Q: The target is a carrier domain-containing protein from Sphingomonadales.

Target sequence: MKNDVIIADIAVMLRNIKRDDNLEIGPNTQISMLGIDSLDFVDLMFMIEERYDILVEFNANTDGTFPFDTVGCAADAVRLLIEQKHQTA

Starting nanobody, numbered sequentially: QVQLVESGGGLVQPGGSLRLSCVDSRSTSSILLTNWYRQAPGKERELVAALAFGVFTEYADSVKGRFTISRDNAKNTVYLQMRDLKPEDTAVYYCNLLLPRSREFTPWGQGTQVTVSS

Backbone model:
Amino acid sequence: MKNDVIIADIAVMLRNIKRDDNLEIGPNTQISMLGIDSLDFVDLMFMIEERYDILVEFNANTDGTFPFDTVGCAADAVRLLIEQKHQTA
Amino acid sequence: QVQLVESGGGLVQPGGSLRLSCVDSRSTSSILLTNWYRQAPGKERELVAALAFGVFTEYADSVKGRFTISRDNAKNTVYLQMRDLKPEDTAVYYCNLLLPRSREFTPWGQGTQVTVSS
């Protein structure tokens, strides 16, 4: 799965969460600047889980480097989770 | 059935620090959302801090820069580090979790009292 496809999917999800079809979202968009709250973030993760049939799970004790600074960083994290699922399938 | 036990409260002077703990009886690596709430006498319970998926944090404006939420998955414990405490932080503090699959918040525990007075 290429990151630009995942970025496009996340952009649609964020527009849905913010209810703003015109929200400009690209790889360098900072998620924190979009004004989403913690429940919006949970909703985003649920949408990702359903879209790619994965479990979103992070271990803060061993990998506290999961970055959600930008949409591009989030897409990278999602791609890694998709790849991990295929390795264990 | 899941029981959360809050601890770490106490009496402290203004400017002091406390670290609250919340023990999660479920041994799971995938807590969707951890919340700390507080309720002062005669007031509604308010969200103080939240940690989603271990990476996304949210704080009430009144505590930003002073409080830090974190989680230690190895100990099944969630922390609220409170610094520069003020009298208006006086309240009973509660934690709850949003769990995967059930998508329900855990029941409220007894809470832990924080009192900030000179």

A: All structures and binding outcomes here are computed predictions, not measurements.

Q: What does asparagine in place of the binder's Phe56 do?

A: It is predicted to impair binding. In CDR2, Phe56 rests against the target's Ile36, Asp37, Ser38 and Phe41. The mutant has no reliable pose, but a small amide probably cannot cover that surface as the ring does.

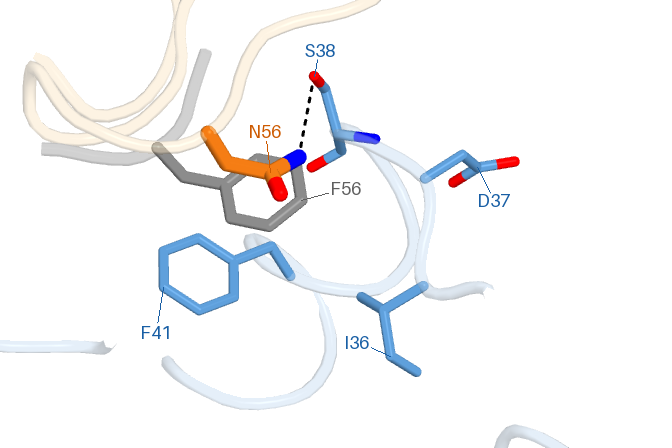
Asparagine replacing Phe56 near target Ile36, Asp37, Ser38 and Phe41, with the old side chain gray, the new orange and target residues blue. In every panel, a dashed line is a polar contact in that particular model; the text counts only contacts that most of the models share.

Q: And glycine in place of Ala52, also in CDR2?

A: Computed binding goes down sharply. Ala52 touches the target's Phe41, and without its methyl group the pose becomes uncertain. Glycine may leave a gap or loosen the loop.

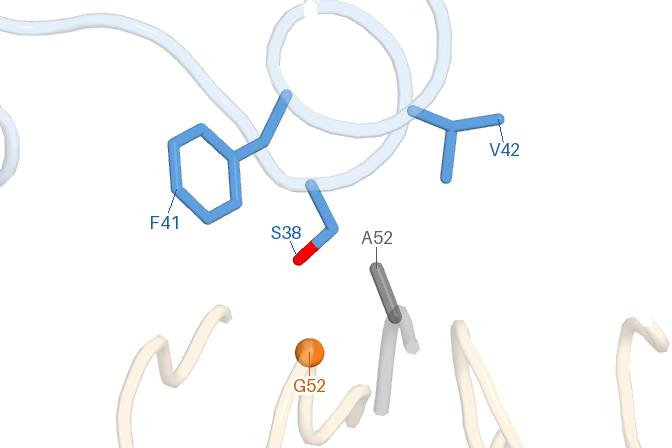
Glycine replacing Ala52, with target Ser38, Phe41 and Val42.

Q: How about asparagine in place of Ser29 with glutamine in place of Phe56?

A: This mutant scores below the starting design. Ser29, in CDR1, only grazes the target's Glu57, so losing the well-buried ring at 56 is the likelier cause. The mutations are not separated, though, and no dependable pose emerges.

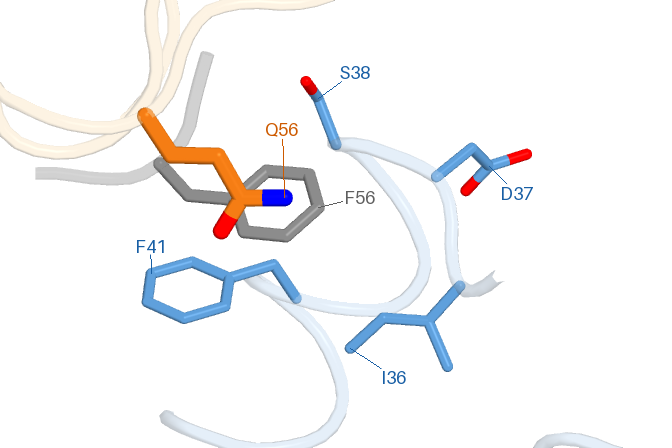
Glutamine replacing Phe56, with target Ile36, Asp37, Ser38 and Phe41.

Q: What about tyrosine in place of the binder's Glu58?

A: It is much less likely to bind, by the model. This CDR2 glutamate lies near the target's Asp37, a like charge, but also hydrogen-bonds to both the side chain and backbone of target Ser38. Tyrosine leaves the pose unresolved, suggesting that those bonds are worth more than relief from repulsion.

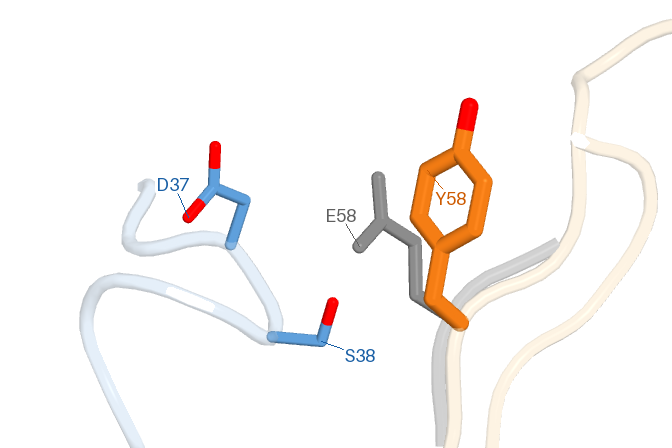
Tyrosine replacing Glu58, overlaid on the earlier pose beside target Asp37 and Ser38.

Q: Proline in place of Ala50?

A: The mutant underperforms in silico. Ala50, at the start of CDR2, only brushes the target's Ser38, so contacts explain little. Proline might distort the strand supporting the loop, but the pose is too uncertain to tell.

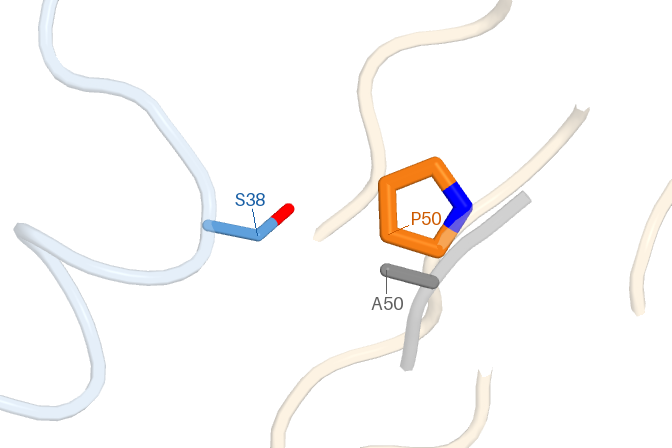
Proline replacing Ala50, with target Ser38.

Q: Suppose there is threonine in place of Phe56 and alanine in place of Arg103?

A: Together they are predicted to impair binding severely. The binder gives up its ring beside target Phe41 and the long CDR3 side chain lying against target Phe46. No firm pose remains, and either truncation could be responsible.

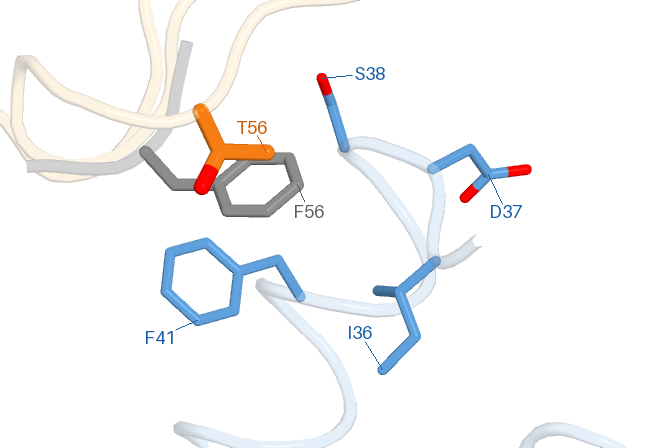
Threonine replacing Phe56, with target Ile36, Asp37, Ser38 and Phe41.

Q: What follows from proline in place of Leu33 and glutamate in place of Leu98?

A: Computed binding drops steeply. These leucines, from CDR1 and CDR3, both meet Val42 on a target helix. The model cannot place the mutant reliably. A constrained backbone and a charge beside a hydrophobic patch are both plausible causes.

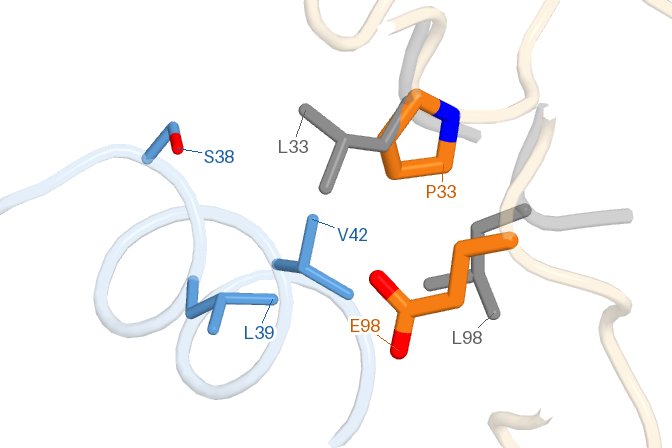
Proline replacing Leu33 and glutamate replacing Leu98, overlaid on the earlier pose near target Ser38, Leu39 and Val42.

Q: And arginine in place of Leu33 with proline in place of Arg101?

A: That pair scores far below the starting design. Arginine brings a charge to where leucine meets target Val42. Arg101, in CDR3, has no lasting target contact, though proline could reshape its loop. Without a trustworthy pose, the cause stays open.

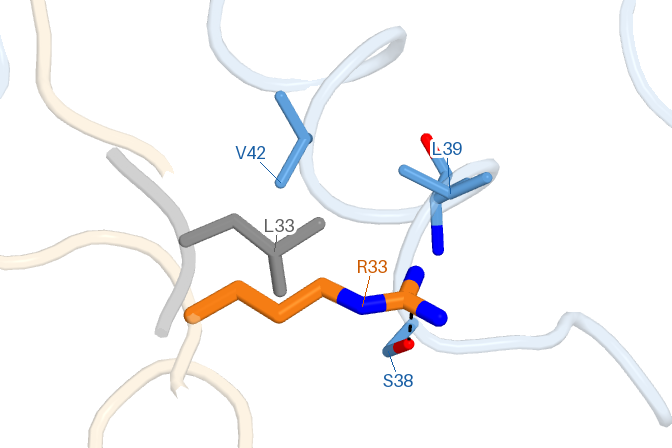
Arginine replacing Leu33, with target Ser38, Leu39 and Val42.

Q: What if the mutations stay hydrophobic, with phenylalanine in place of Leu33 and isoleucine in place of Phe53?

A: The mutant underperforms badly in silico. Phe53, in CDR2, nestles among the target's Phe41, Val42, Met45, Val56 and Phe58. Isoleucine may underfill that pocket, while a ring at 33 may crowd Val42. The pose is unsettled, so neither idea is confirmed.

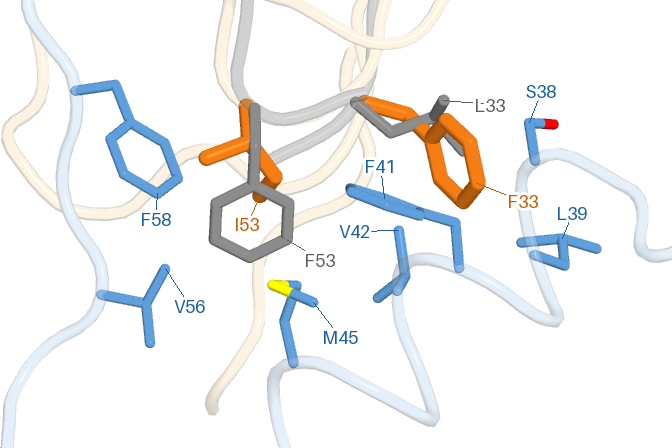
Isoleucine replacing Phe53 and phenylalanine replacing Leu33, overlaid on the earlier pose among target Ser38, Leu39, Phe41, Val42, Met45, Val56 and Phe58.

Q: What does aspartate in place of Leu33 do alone?

A: It makes the binder far less likely to bind, by the model, and no clear pose forms. This time position 33 is isolated. The hydrophobic contact with target Val42 probably matters, and a carboxylate is costly to bury there.

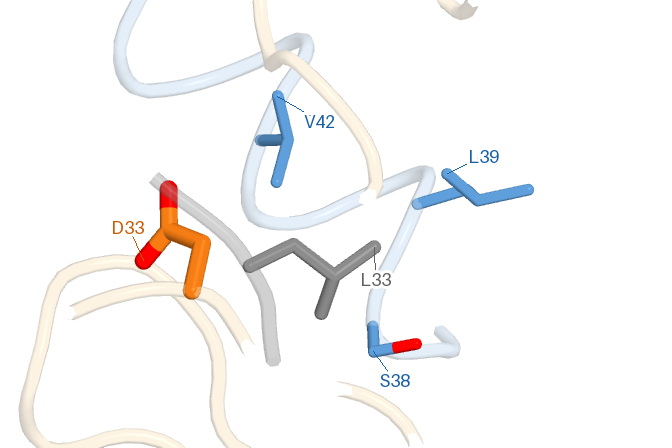
Aspartate replacing Leu33, overlaid on the earlier pose near target Ser38, Leu39 and Val42.

Q: How does histidine in place of Gly54 fare with serine in place of Arg103?

A: Computed binding goes down. Gly54, in CDR2, has no consistent target contact, while serine is probably too short to reach target Phe46 as Arg103 does. The pose is doubtful, and the histidine could also contribute.

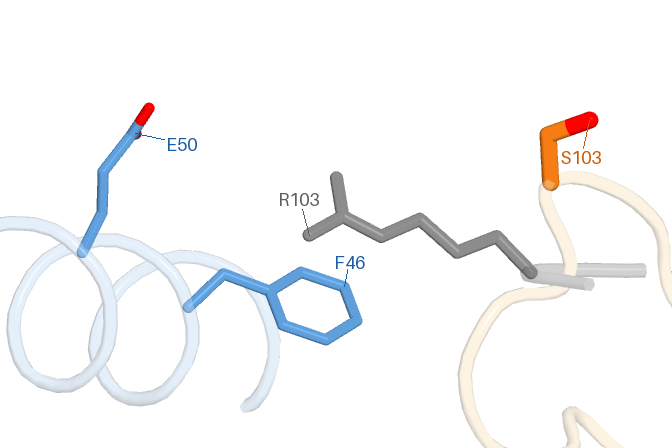
Serine replacing Arg103, with target Phe46 and Glu50.

Q: And asparagine in place of Gly54, by itself?

A: It is predicted to improve binding, and this mutant becomes the running best. Where glycine makes no regular contact, asparagine lightly touches the target's loop at Phe58, Asn59 and Ala60. A small polar group may suit this rim, although such faint contacts explain the gain only partly.

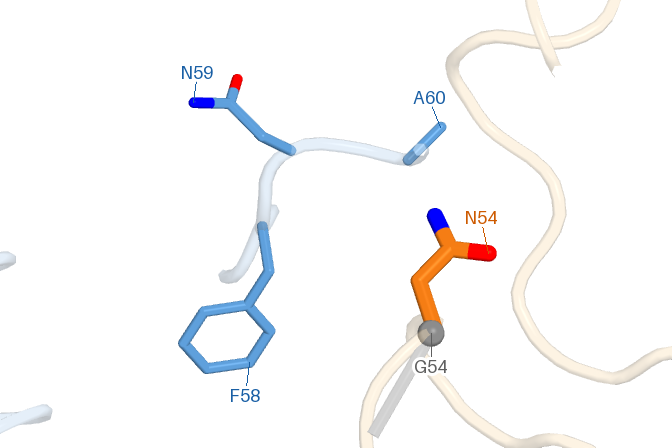
Asparagine replacing Gly54, with target Phe58, Asn59 and Ala60.

Q: With Asn54 kept, what about valine in place of Ser30 and leucine in place of Phe56?

A: The mutant scores far below the running best. Ser30, in CDR1, hydrogen-bonds to the target's Glu57, which valine's side chain cannot do. Phe56 now also reaches target Phe66, and leucine offers less surface. Either loss could account for the poorly defined pose.

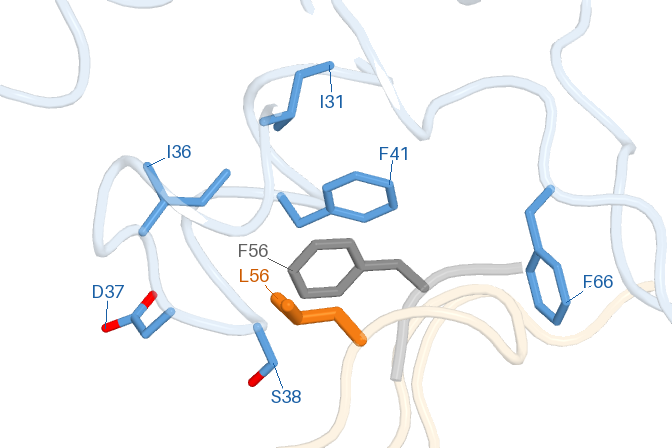
Leucine replacing Phe56, with target Ile31, Ile36, Asp37, Ser38, Phe41 and Phe66.

Q: Phenylalanine in place of Leu33, with methionine in place of Phe56?

A: These are predicted to impair binding heavily. In the running best, Leu33 fits against target Leu39 and Val42, while Phe56 spans the patch around target Phe41. The mutant finds no convincing pose despite staying hydrophobic, which hints that shape matters at one or both sites.

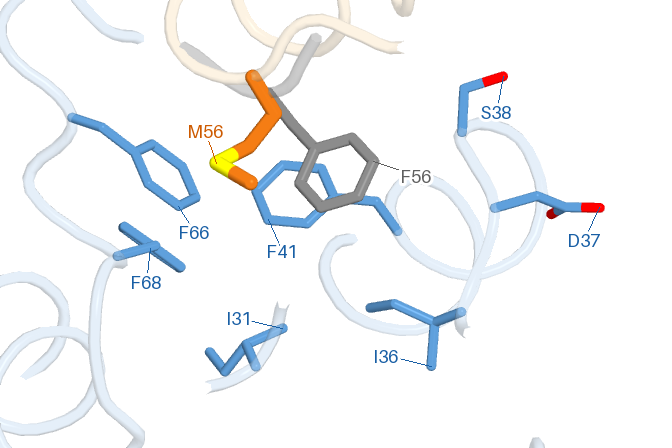
Methionine replacing Phe56, overlaid on the earlier pose among target Ile31, Ile36, Asp37, Ser38, Phe41, Phe66 and Phe68.

Q: What comes of proline in place of Ile31 and isoleucine in place of Val55?

A: The mutant outperforms the running best in silico, so both mutations carry forward. In CDR2, Ile55 keeps valine's contacts with target Phe41, Phe58, Phe66 and Pro67, and extends to Phe68. The binder's Asn54 gains a hydrogen bond to the backbone of target Phe58, while the binder's Phe53 loses touch with that residue.

Fuller packing in this aromatic cluster is a plausible reason. Neither residue at 31 holds a target contact, but proline may stiffen CDR1, so the credit cannot be divided.

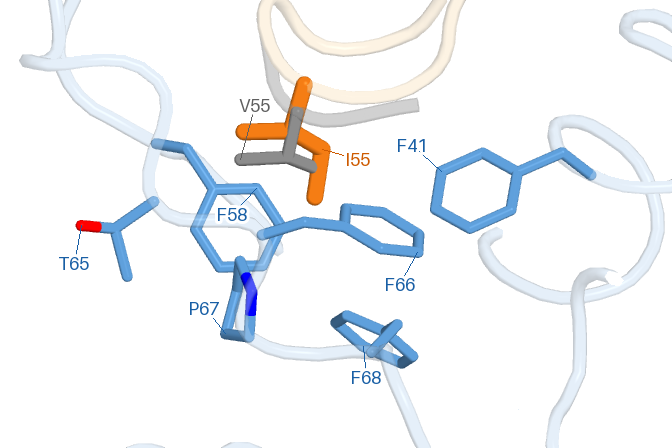
Isoleucine replacing Val55, with target Phe41, Phe58, Thr65, Phe66, Pro67 and Phe68.

Q: And leucine in place of that Ile55?

A: It scores below the running best, so isoleucine stays. Leucine retains target Phe58, Phe66 and Pro67 but loses Phe41 and Phe68, and the hydrogen bond from the binder's Asn54 disappears. The two side chains are the same size, so branching close to the backbone appears to fit this site better.

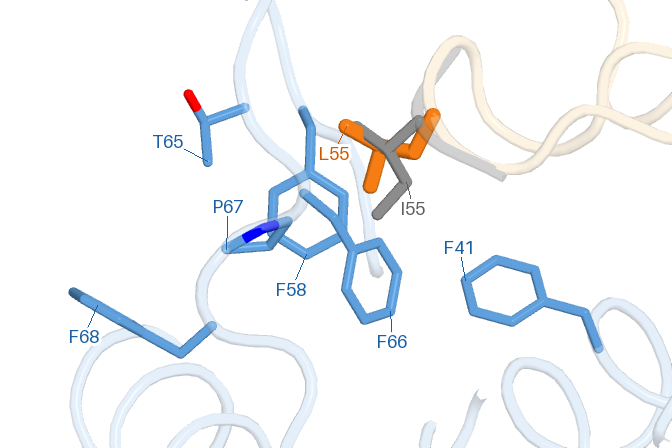
Leucine replacing Ile55, with target Phe41, Phe58, Thr65, Phe66, Pro67 and Phe68.

Q: What happens with methionine in place of Phe53?

A: Computed binding falls a long way. Methionine keeps target Phe41, Met45 and Val56, and trades Val42 for Phe58, while the binder's Ala52 comes against target Ser38. These modest shifts hardly explain so large a drop. A flat, rigid ring may fill the pocket better than a flexible chain.

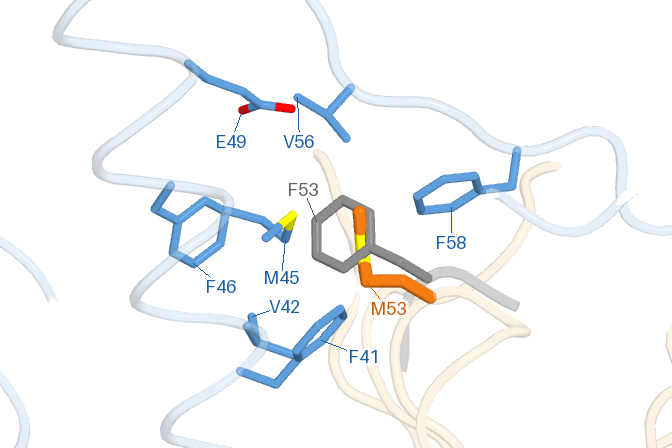
Methionine replacing Phe53, with target Phe41, Val42, Met45, Phe46, Glu49, Val56 and Phe58.

Q: And arginine in place of Pro100, in CDR3?

A: The mutant is more likely to bind, by the model, and becomes the running best. Proline has no persistent target contact. Arginine forms a salt bridge with the target's Glu49, lies along its Leu55 and hydrogen-bonds to the backbone of its Val56. A long, positive side chain seems well matched to this acidic edge of the hydrophobic patch.

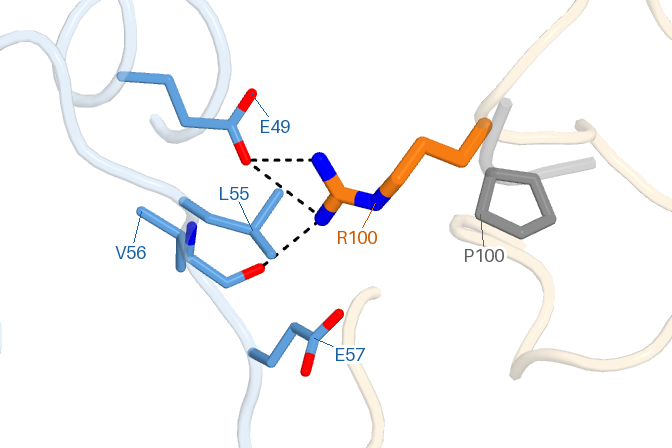
Arginine replacing Pro100, with target Glu49, Leu55, Val56 and Glu57.

Q: Which design is best overall?

A: The one combining Pro31, Asn54, Ile55 and Arg100. It scores far above the starting design, and its predicted interface is moderately confident.

Final sequence: QVQLVESGGGLVQPGGSLRLSCVDSRSTSSPLLTNWYRQAPGKERELVAALAFNIFTEYADSVKGRFTISRDNAKNTVYLQMRDLKPEDTAVYYCNLLLRRSREFTPWGQGTQVTVSS

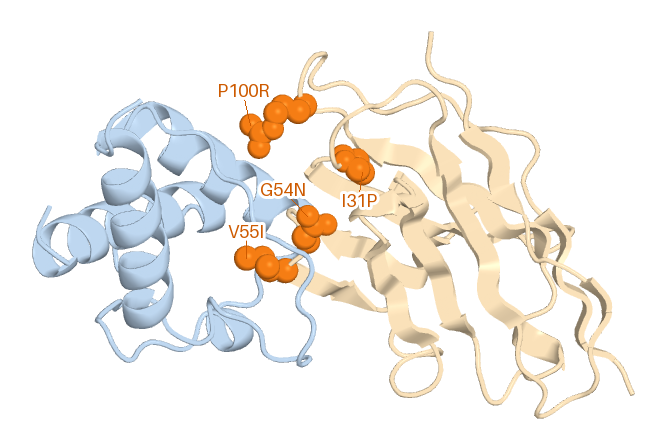
The final complex, with the target pale blue, the binder pale orange and side chains that differ from the start as orange spheres.

Q: What does this target want from a binder?

A: The predictions favor a closely fitted hydrophobic core, supplied mostly by CDR2. That means phenylalanine at 53 against target Phe41, Val42 and Met45, phenylalanine at 56 over the stretch from target Ile36 to Phe41, and isoleucine at 55 reaching target Phe41, Phe66 and Phe68. CDR1 adds Leu33 against target Leu39 and Val42, and Leu32 against target Phe46.

Around that core, they favor polar side chains with specific partners. The binder's Glu58 bonds to target Ser38, and its Asn54 to the backbone of target Phe58. Its Arg100 and Arg103 both pair with target Glu49, with Arg103 also covering target Phe46.

They disfavor charge at 33, a small polar residue at 56, glycine at 52, proline at 50 and tyrosine at 58. Even hydrophobic substitutes, such as methionine at 53 or leucine at 55, lower computed binding. The predicted gains come from keeping the core rings while extending contact around them.